Side-chain variants of a nanobody designed against an HPr-rel-A system PqqD family peptide chaperone

The target was the HPr-rel-A system PqqD family peptide chaperone from Oxalobacteraceae.

Target sequence: MKWRAIAGGSSMRNWGDEYVVYNPLSGDSHLLGLAGGQILLKLQQAPLDSKALMEQLATDWQFDSEQDAIAQIDALLTDLGALALIERA

Starting nanobody (numbered sequentially, not by an antibody scheme): EVQLVESGGGLVQPGGSLRLSCAASGFTVGDDWMSWVRQAPGKGLEWIGRIDDDGRTKYNPSLKSLVTISRDNSKNTLYLQMNSLRAEDTATYYCAKSTGVRYGDDYLYRFDYWGQGTTVTVSS

A model of the two together, with the target as the first chain:
């Protein structure tokens, strides 16, 4: 199941591992951690599913197992969707 | 009703110091993540730092040596201490309340409420 960033994308800046995101469609601003910010950056470039995201993030992240990584990414994707920053593709 | 009211802005000379206050009502300042954010004239928002519900702080790395965020739960007030002020620190300074979810050391938060801002001008 693929996700994509909202139409037009969100404005993103980071300072260290802290991401501030502005959604121009909602007018909301968000404070995201490293994982949520990196996932959103990847989805700004192309629609991806959780497995593709895991593979693209694997070099920068430590996971105990592939199943744990996919579960964490799926939880972040669900909550990013609830924040209206991404949508199902 | 949640309200945030910043105060303490004004004109200050380069090299000076200033402490901003953010008086909170409608919630307990120690229960939520609180941030300071600034916006220079004609520029985008710049995140200064945050204090979490455990009292731990994190700062924009470029400002870390110049600023300190604290709170006084008995007065329900958030503070920003700024030192060695420069002309580029001229901005409107906002406090913001946020809520969200945590995943160990990661998180997704929304800024739910903002103050009206207090303006700091650094000029000789």

All structures and effects on binding described here were inferred by computation, and none was measured.

(1) The swap p.Asp106Asn, in the binder's CDR3 loop, was expected to enhance affinity. Aspartate had hydrogen-bonded to the target backbone from Gly33 to Gly36 and rested against Gly33 and Ala35, whereas asparagine kept only the packing against Ala35. Fewer contacts did not explain the gain, though a neutral amide may be cheaper to withdraw from water than a carboxylate. This mutant became the running best.

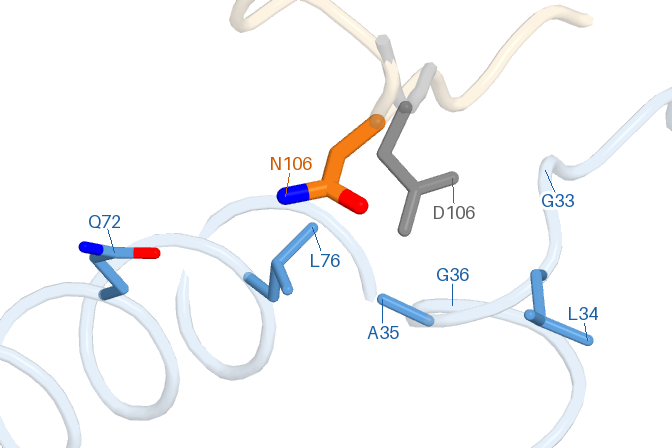
Close-up of p.Asp106Asn, with the old side chain gray, the new one orange, and target Gly33 to Gly36, Gln72 and Leu76 blue. Only one of the repeated predictions is pictured each time, with dashes for its possible hydrogen bonds; a bond that most other predictions lack is treated as absent in the text.

(2) With p.Tyr107Val in CDR3, the nanobody was expected to be a far weaker binder than the running best. Tyrosine had lain against target Glu18, Leu32 and Gly33, hydrogen-bonding to Glu18 and, backbone to backbone, to Gly33. The mutant could not be placed reliably on the target. A short, branched valine probably could not cover the surface the ring had occupied.

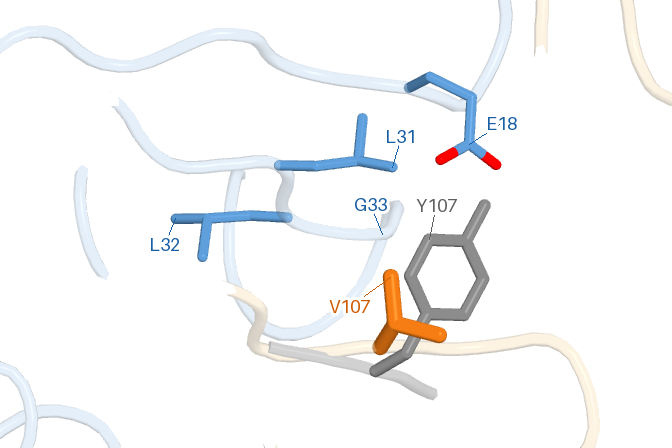
The p.Tyr107Val site with target Glu18, Leu31, Leu32 and Gly33.

(3) The calculation strongly disfavored the CDR3 swap p.Phe111Leu. Phenylalanine had contacted target Ser29, His30 and Leu31 while its backbone paired with that of Ser29. No dependable complex was obtained with leucine, suggesting that this target strand needed a broad ring and that hydrophobicity alone was insufficient.

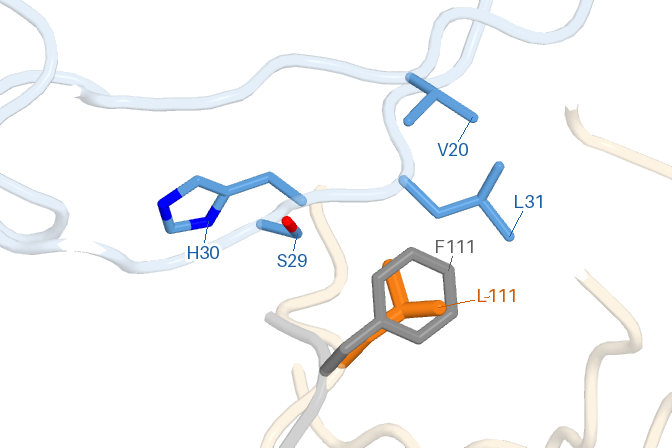
The p.Phe111Leu site with target Val20, Ser29, His30 and Leu31.

(4) The neighboring swap, p.Arg110His, came out far behind in the prediction. Histidine still touched target Asp28 and His30 but lacked arginine's salt bridge to Asp28. That loss may have contributed, although a poor fit of the rigid imidazole ring was also plausible.

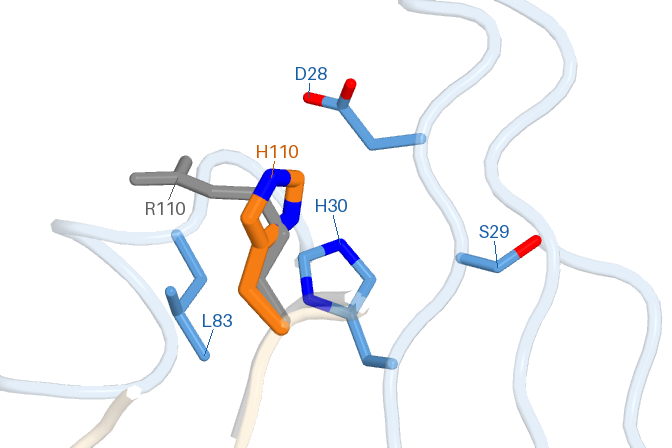
View of p.Arg110His beside target Asp28, Ser29, His30 and Leu83.

(5) The p.Tyr107Phe mutant was favored by the calculation. Removing the hydroxyl ended the hydrogen bond to target Glu18, but the residue kept its packing and its backbone bond to Gly33, and also reached Leu31. Elsewhere, binder Asn106 gained a hydrogen bond to the target Ala35 backbone, and binder Lys58 lost its salt bridge to Glu18. The ring therefore appeared to matter more than the hydroxyl. Phe107 joined Asn106 in the running best.

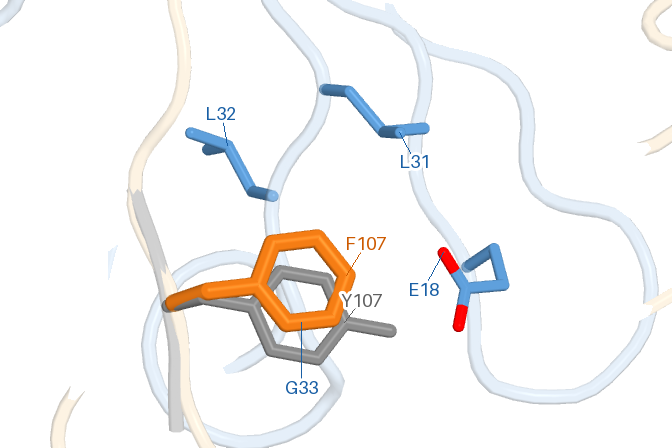
View of p.Tyr107Phe beside target Glu18, Leu31, Leu32 and Gly33.

(6) Shortening a CDR3 side chain with p.Leu108Val was expected to reduce affinity sharply. Leucine had bridged target strand residue Leu32 and helix residues Leu76, Asp79 and Leu80. Valine retained Leu32 and Leu80 and picked up Leu83, but lost Leu76 and Asp79, apparently filling this largely hydrophobic site less well.

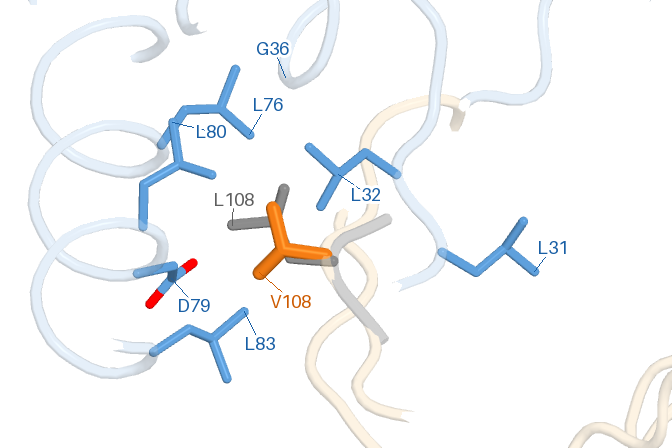
The p.Leu108Val swap among target Leu32, Leu76, Asp79, Leu80 and Leu83.

(7) The CDR3 mutant p.Tyr109Trp fell far behind the running best in the prediction. Tryptophan preserved both the backbone pairing and the packing with target Leu31, and its backbone added a hydrogen bond to His30. These contacts did not account for the result, though the larger indole may have been hard to accommodate.

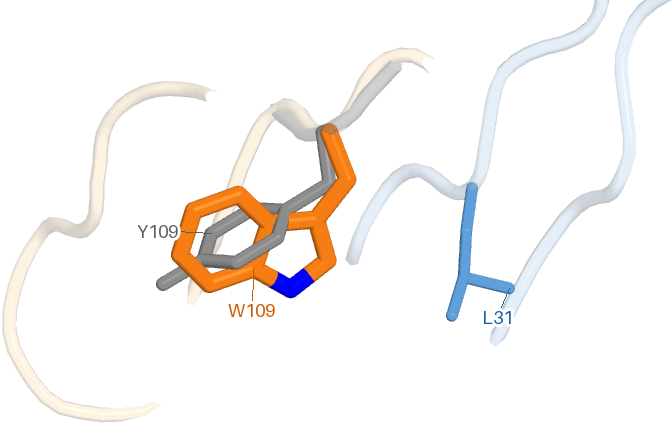
The p.Tyr109Trp swap next to target Leu31.

(8) Combining p.Arg50Trp in CDR2 with p.Tyr109Asn was disfavored by the calculation. Tryptophan replaced arginine's salt bridge to target Glu18 with a hydrogen bond and leaned on Leu31, while binder Lys58 regained its salt bridge to Glu18. Asparagine maintained tyrosine's contacts with Leu31. Removing a positive charge near the glutamate could have been costly, but the effects of the two swaps could not be separated.

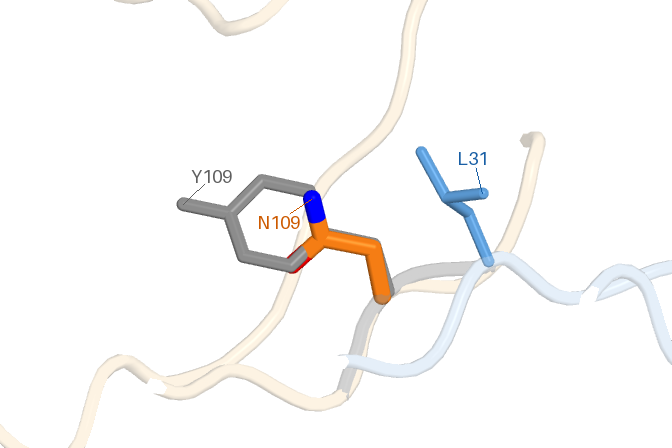
The p.Tyr109Asn swap next to target Leu31.

(9) The p.Arg110Thr mutant was expected to be a stronger binder. In the running best, arginine touched target Asp28 and His30 but no longer formed a salt bridge. Threonine gave up Asp28, stayed against His30 and hydrogen-bonded to it, while binder Tyr109 lost its packing with target Leu31. Given the histidine result, a compact polar group seemed to suit this position, with no need for positive charge. Thr110 was carried forward.

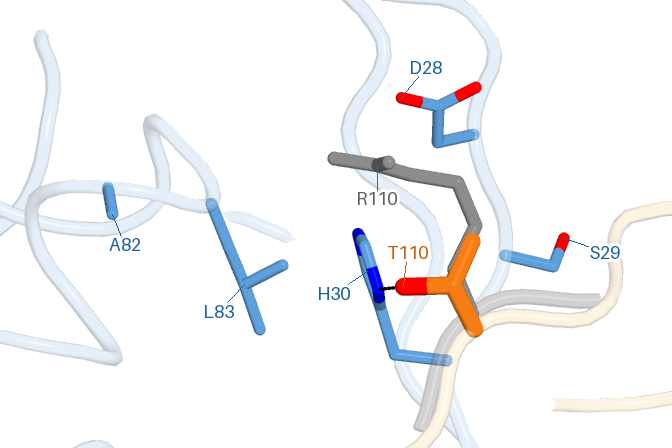
Close-up of p.Arg110Thr with target Asp28, Ser29, His30, Ala82 and Leu83.

(10) Together, the CDR3 swaps p.Tyr103Phe and p.Leu108Ile were expected to reduce affinity. Tyrosine had lain along target Ala75, Leu76 and Asp79 and hydrogen-bonded to Asp79, whereas phenylalanine only grazed Gln72. Isoleucine reached the same target residues as leucine. The contacts pointed toward the missing hydroxyl, although a cost from isoleucine's different branching could not be excluded.

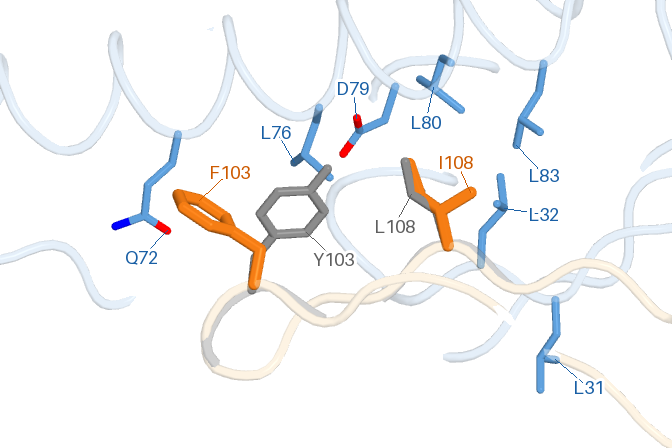
The p.Tyr103Phe and p.Leu108Ile sites with target Leu32, Gln72, Leu76, Asp79 and Leu80.

(11) The mutant carrying p.Asn106Met and p.Tyr109His came out ahead in the prediction. Methionine surrendered asparagine's hydrogen bond to target Ala35 but still touched that residue and extended to Trp61, Gln72, Ile73 and Leu76. Histidine kept the backbone pairing with target Leu31. Among other shifts, binder Tyr103, Leu108 and Thr110 reached target Gln72, Leu83 and Asp28, respectively, and binder Phe107 lost its Glu18 contact and its backbone bond to Gly33. Methionine's wider hydrophobic contact was a plausible cause, but neither swap was made alone. Both entered the running best.

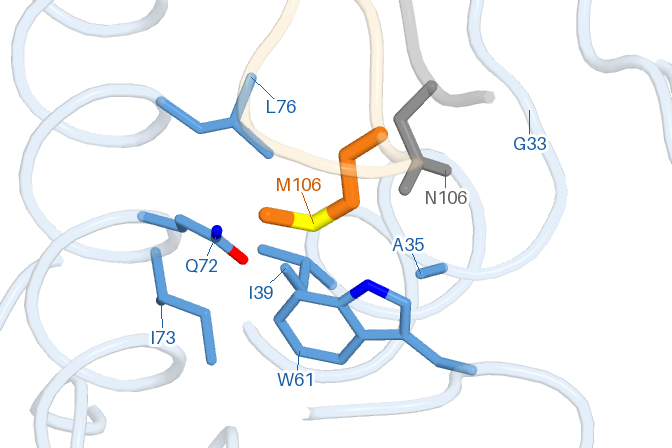
The p.Asn106Met swap among target Ala35, Trp61, Gln72, Ile73 and Leu76.

(12) Restoring the starting residue with p.Met106Asp was expected to give a weaker binder. Aspartate sat against target Gly33 and Ala35 and hydrogen-bonded to the Ala35 backbone, but lost Trp61, Gln72, Ile73 and Leu76. Binder Phe107 recovered its Glu18 contact and Gly33 bond. As with the earlier asparagine result, the site seemed to prefer an uncharged side chain.

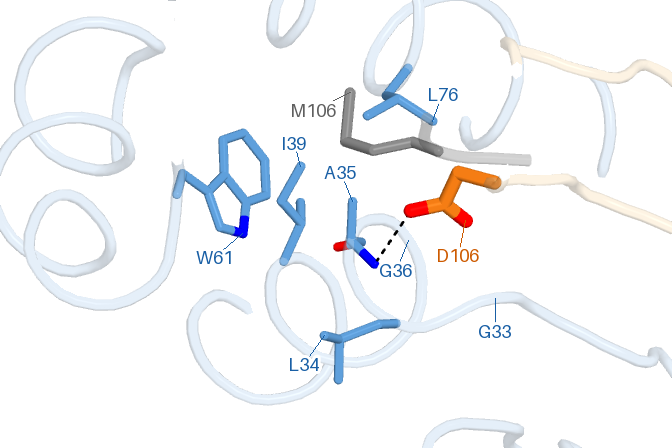
View of p.Met106Asp beside target Gly33, Ala35, Trp61 and Leu76.

(13) The swap p.Leu108Phe was heavily disfavored by the calculation. The ring retained target Leu32, Leu76, Asp79 and Leu83 but lost Leu80. Binder Tyr103 also stopped packing against Asp79, and binder Met106 against Leu76, which suggested crowding along the target helix. With valine apparently too small and phenylalanine too bulky, the site seemed closely matched to leucine.

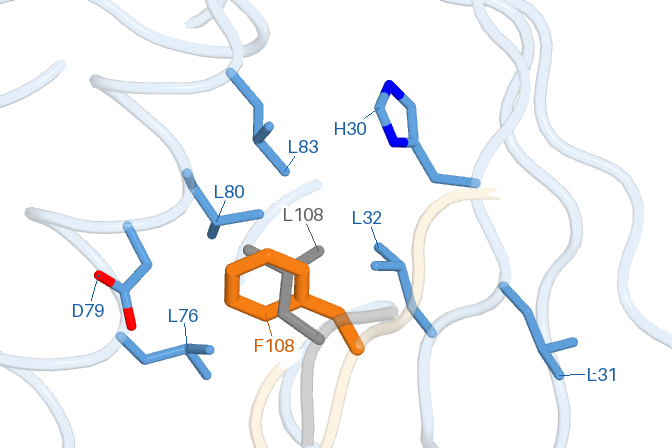
The p.Leu108Phe swap among target Leu32, Leu76, Asp79, Leu80 and Leu83.

(14) The p.Arg50Lys mutant came out about level in the prediction. Lysine reproduced arginine's salt bridge to target Glu18, suggesting that the charge mattered more than the group carrying it. The running best kept Arg50.

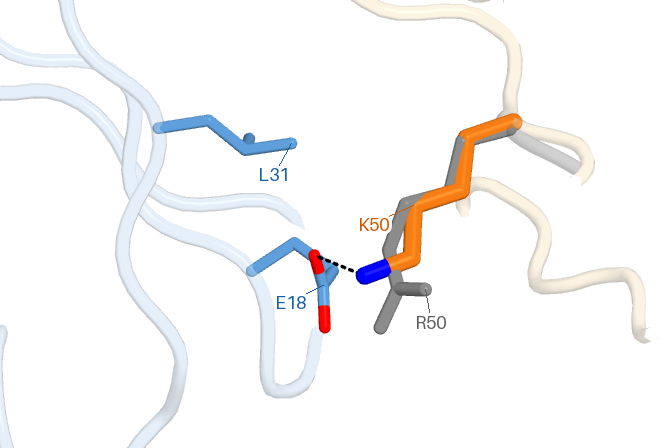
Close-up of p.Arg50Lys with target Glu18 and Leu31.

(15) On its own, p.Tyr103Phe was expected to reduce affinity greatly. Tyrosine had covered target Gln72, Ala75, Leu76 and Asp79 and hydrogen-bonded to Asp79, but phenylalanine made no lasting target contact. The binder framework also lost contacts, from Trp47 to target Glu18 and from Asn60 to target Trp15. Since only the hydroxyl was removed, its bond to Asp79 probably held the ring against the helix.

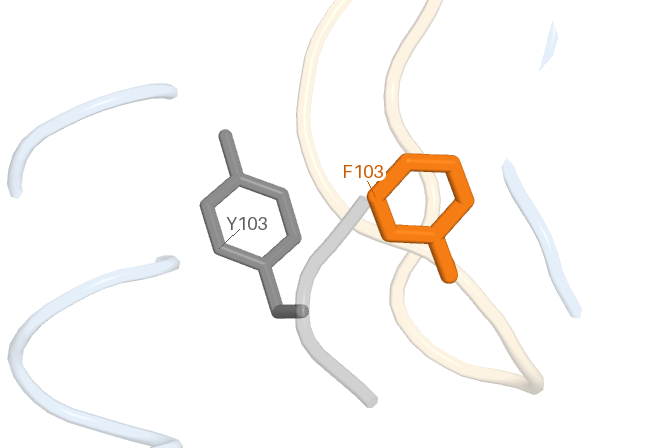
The p.Tyr103Phe site, with the old binder overlaid on the new pose and no target residue near enough to draw.

(16) With p.Tyr103Leu, the nanobody was expected to be a much weaker binder. Leucine merely brushed target Gln72, Ala75 and Leu76, and its side chain could offer Asp79 no hydrogen bond. This supported the inference that a purely nonpolar residue could not anchor this position.

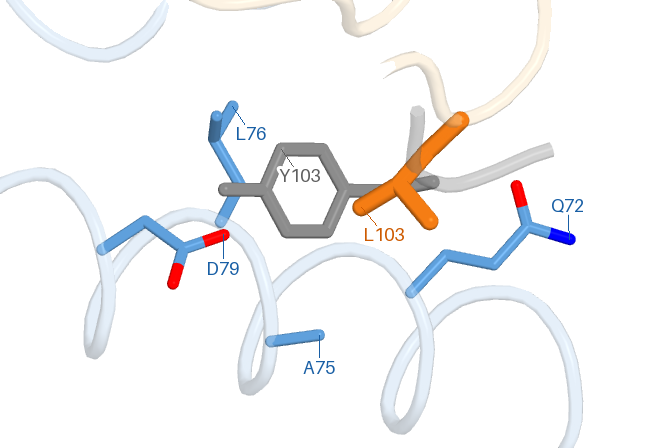
View of p.Tyr103Leu beside target Gln72, Ala75, Leu76 and Asp79.

(17) The pair p.Met106Asp and p.Phe107Tyr came out behind in the prediction. Aspartate hydrogen-bonded to the target backbone at Gly33, Ala35 and Gly36 and still touched Trp61, but lost Gln72, Ile73 and Leu76. Tyrosine kept the ring's contacts and added packing and a hydrogen bond with target Glu18. The extra polar bonds apparently did not repay the lost packing and the cost of shedding water, consistent with the single swaps at both positions.

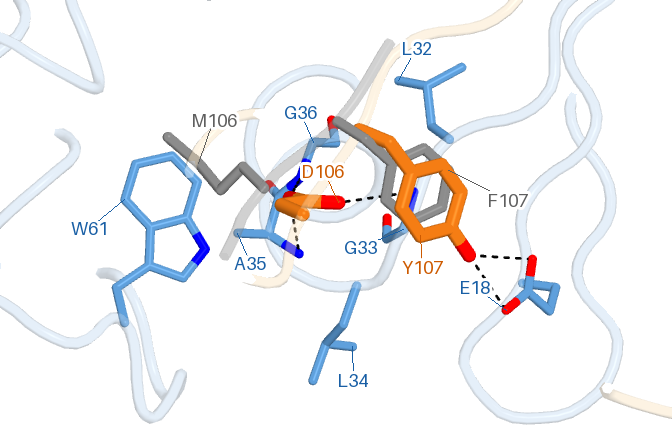
The p.Met106Asp and p.Phe107Tyr sites with target Glu18, Leu32 to Gly36, and Trp61.

(18) The calculation strongly disfavored p.Phe111Thr. Threonine touched target Leu31 and hydrogen-bonded to its backbone, but lost phenylalanine's packing and backbone pairing with Ser29. Distant contacts shifted too: binder Val37 replaced Trp33 against target Leu31, and binder Pro61 left target Trp15. Together with the leucine result, this suggested that the ring helped seat the nanobody on the strand.

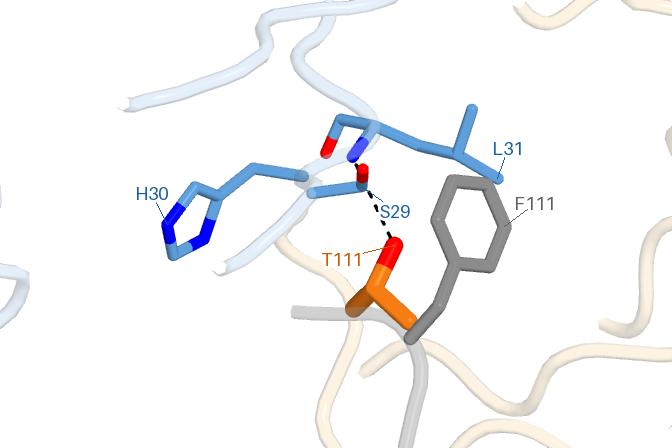
Close-up of p.Phe111Thr with target Ser29, His30 and Leu31.

The best design overall was mutant 11, which differed from the start by p.Asp106Met, p.Tyr107Phe, p.Tyr109His and p.Arg110Thr. It was expected to be a far stronger binder than the starting nanobody, and its interface was modelled with confidence.

Final sequence: EVQLVESGGGLVQPGGSLRLSCAASGFTVGDDWMSWVRQAPGKGLEWIGRIDDDGRTKYNPSLKSLVTISRDNSKNTLYLQMNSLRAEDTATYYCAKSTGVRYGDMFLHTFDYWGQGTTVTVSS

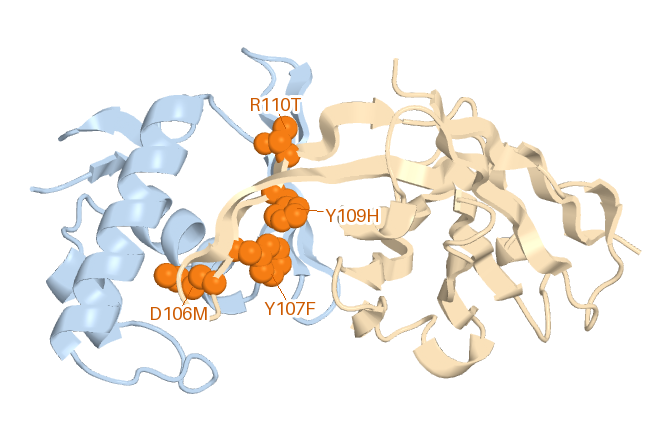
The whole final complex, with the target pale blue, the binder pale orange, and side chains that differ from the start as orange spheres.

Against this target, the predictions favored a CDR3 that paired its backbone with the strand at target Ser29 and Leu31 while placing hydrophobic side chains between that strand and the helix around Leu76. On the helix side, they favored binder Tyr103 with its hydroxyl on target Asp79, leucine at 108, and an uncharged residue at 106, where methionine reached farthest. On the strand side, they favored phenylalanine at binder positions 107 and 111 and a small hydrogen-bonding threonine at 110. Histidine was accommodated at 109, though its own contribution remained unresolved. Outside CDR3, either arginine or lysine at binder position 50 paired with target Glu18, and binder Glu46, Trp47, Asn60 and Pro61, which were never varied, covered target Trp15.

The predictions disfavored aspartate at 106, nonpolar replacements at 103, loss of the ring at 107 or 111, a smaller or larger residue at 108, tryptophan at 109 and histidine at 110. At 106 and 107, they favored nonpolar packing over additional hydrogen bonds.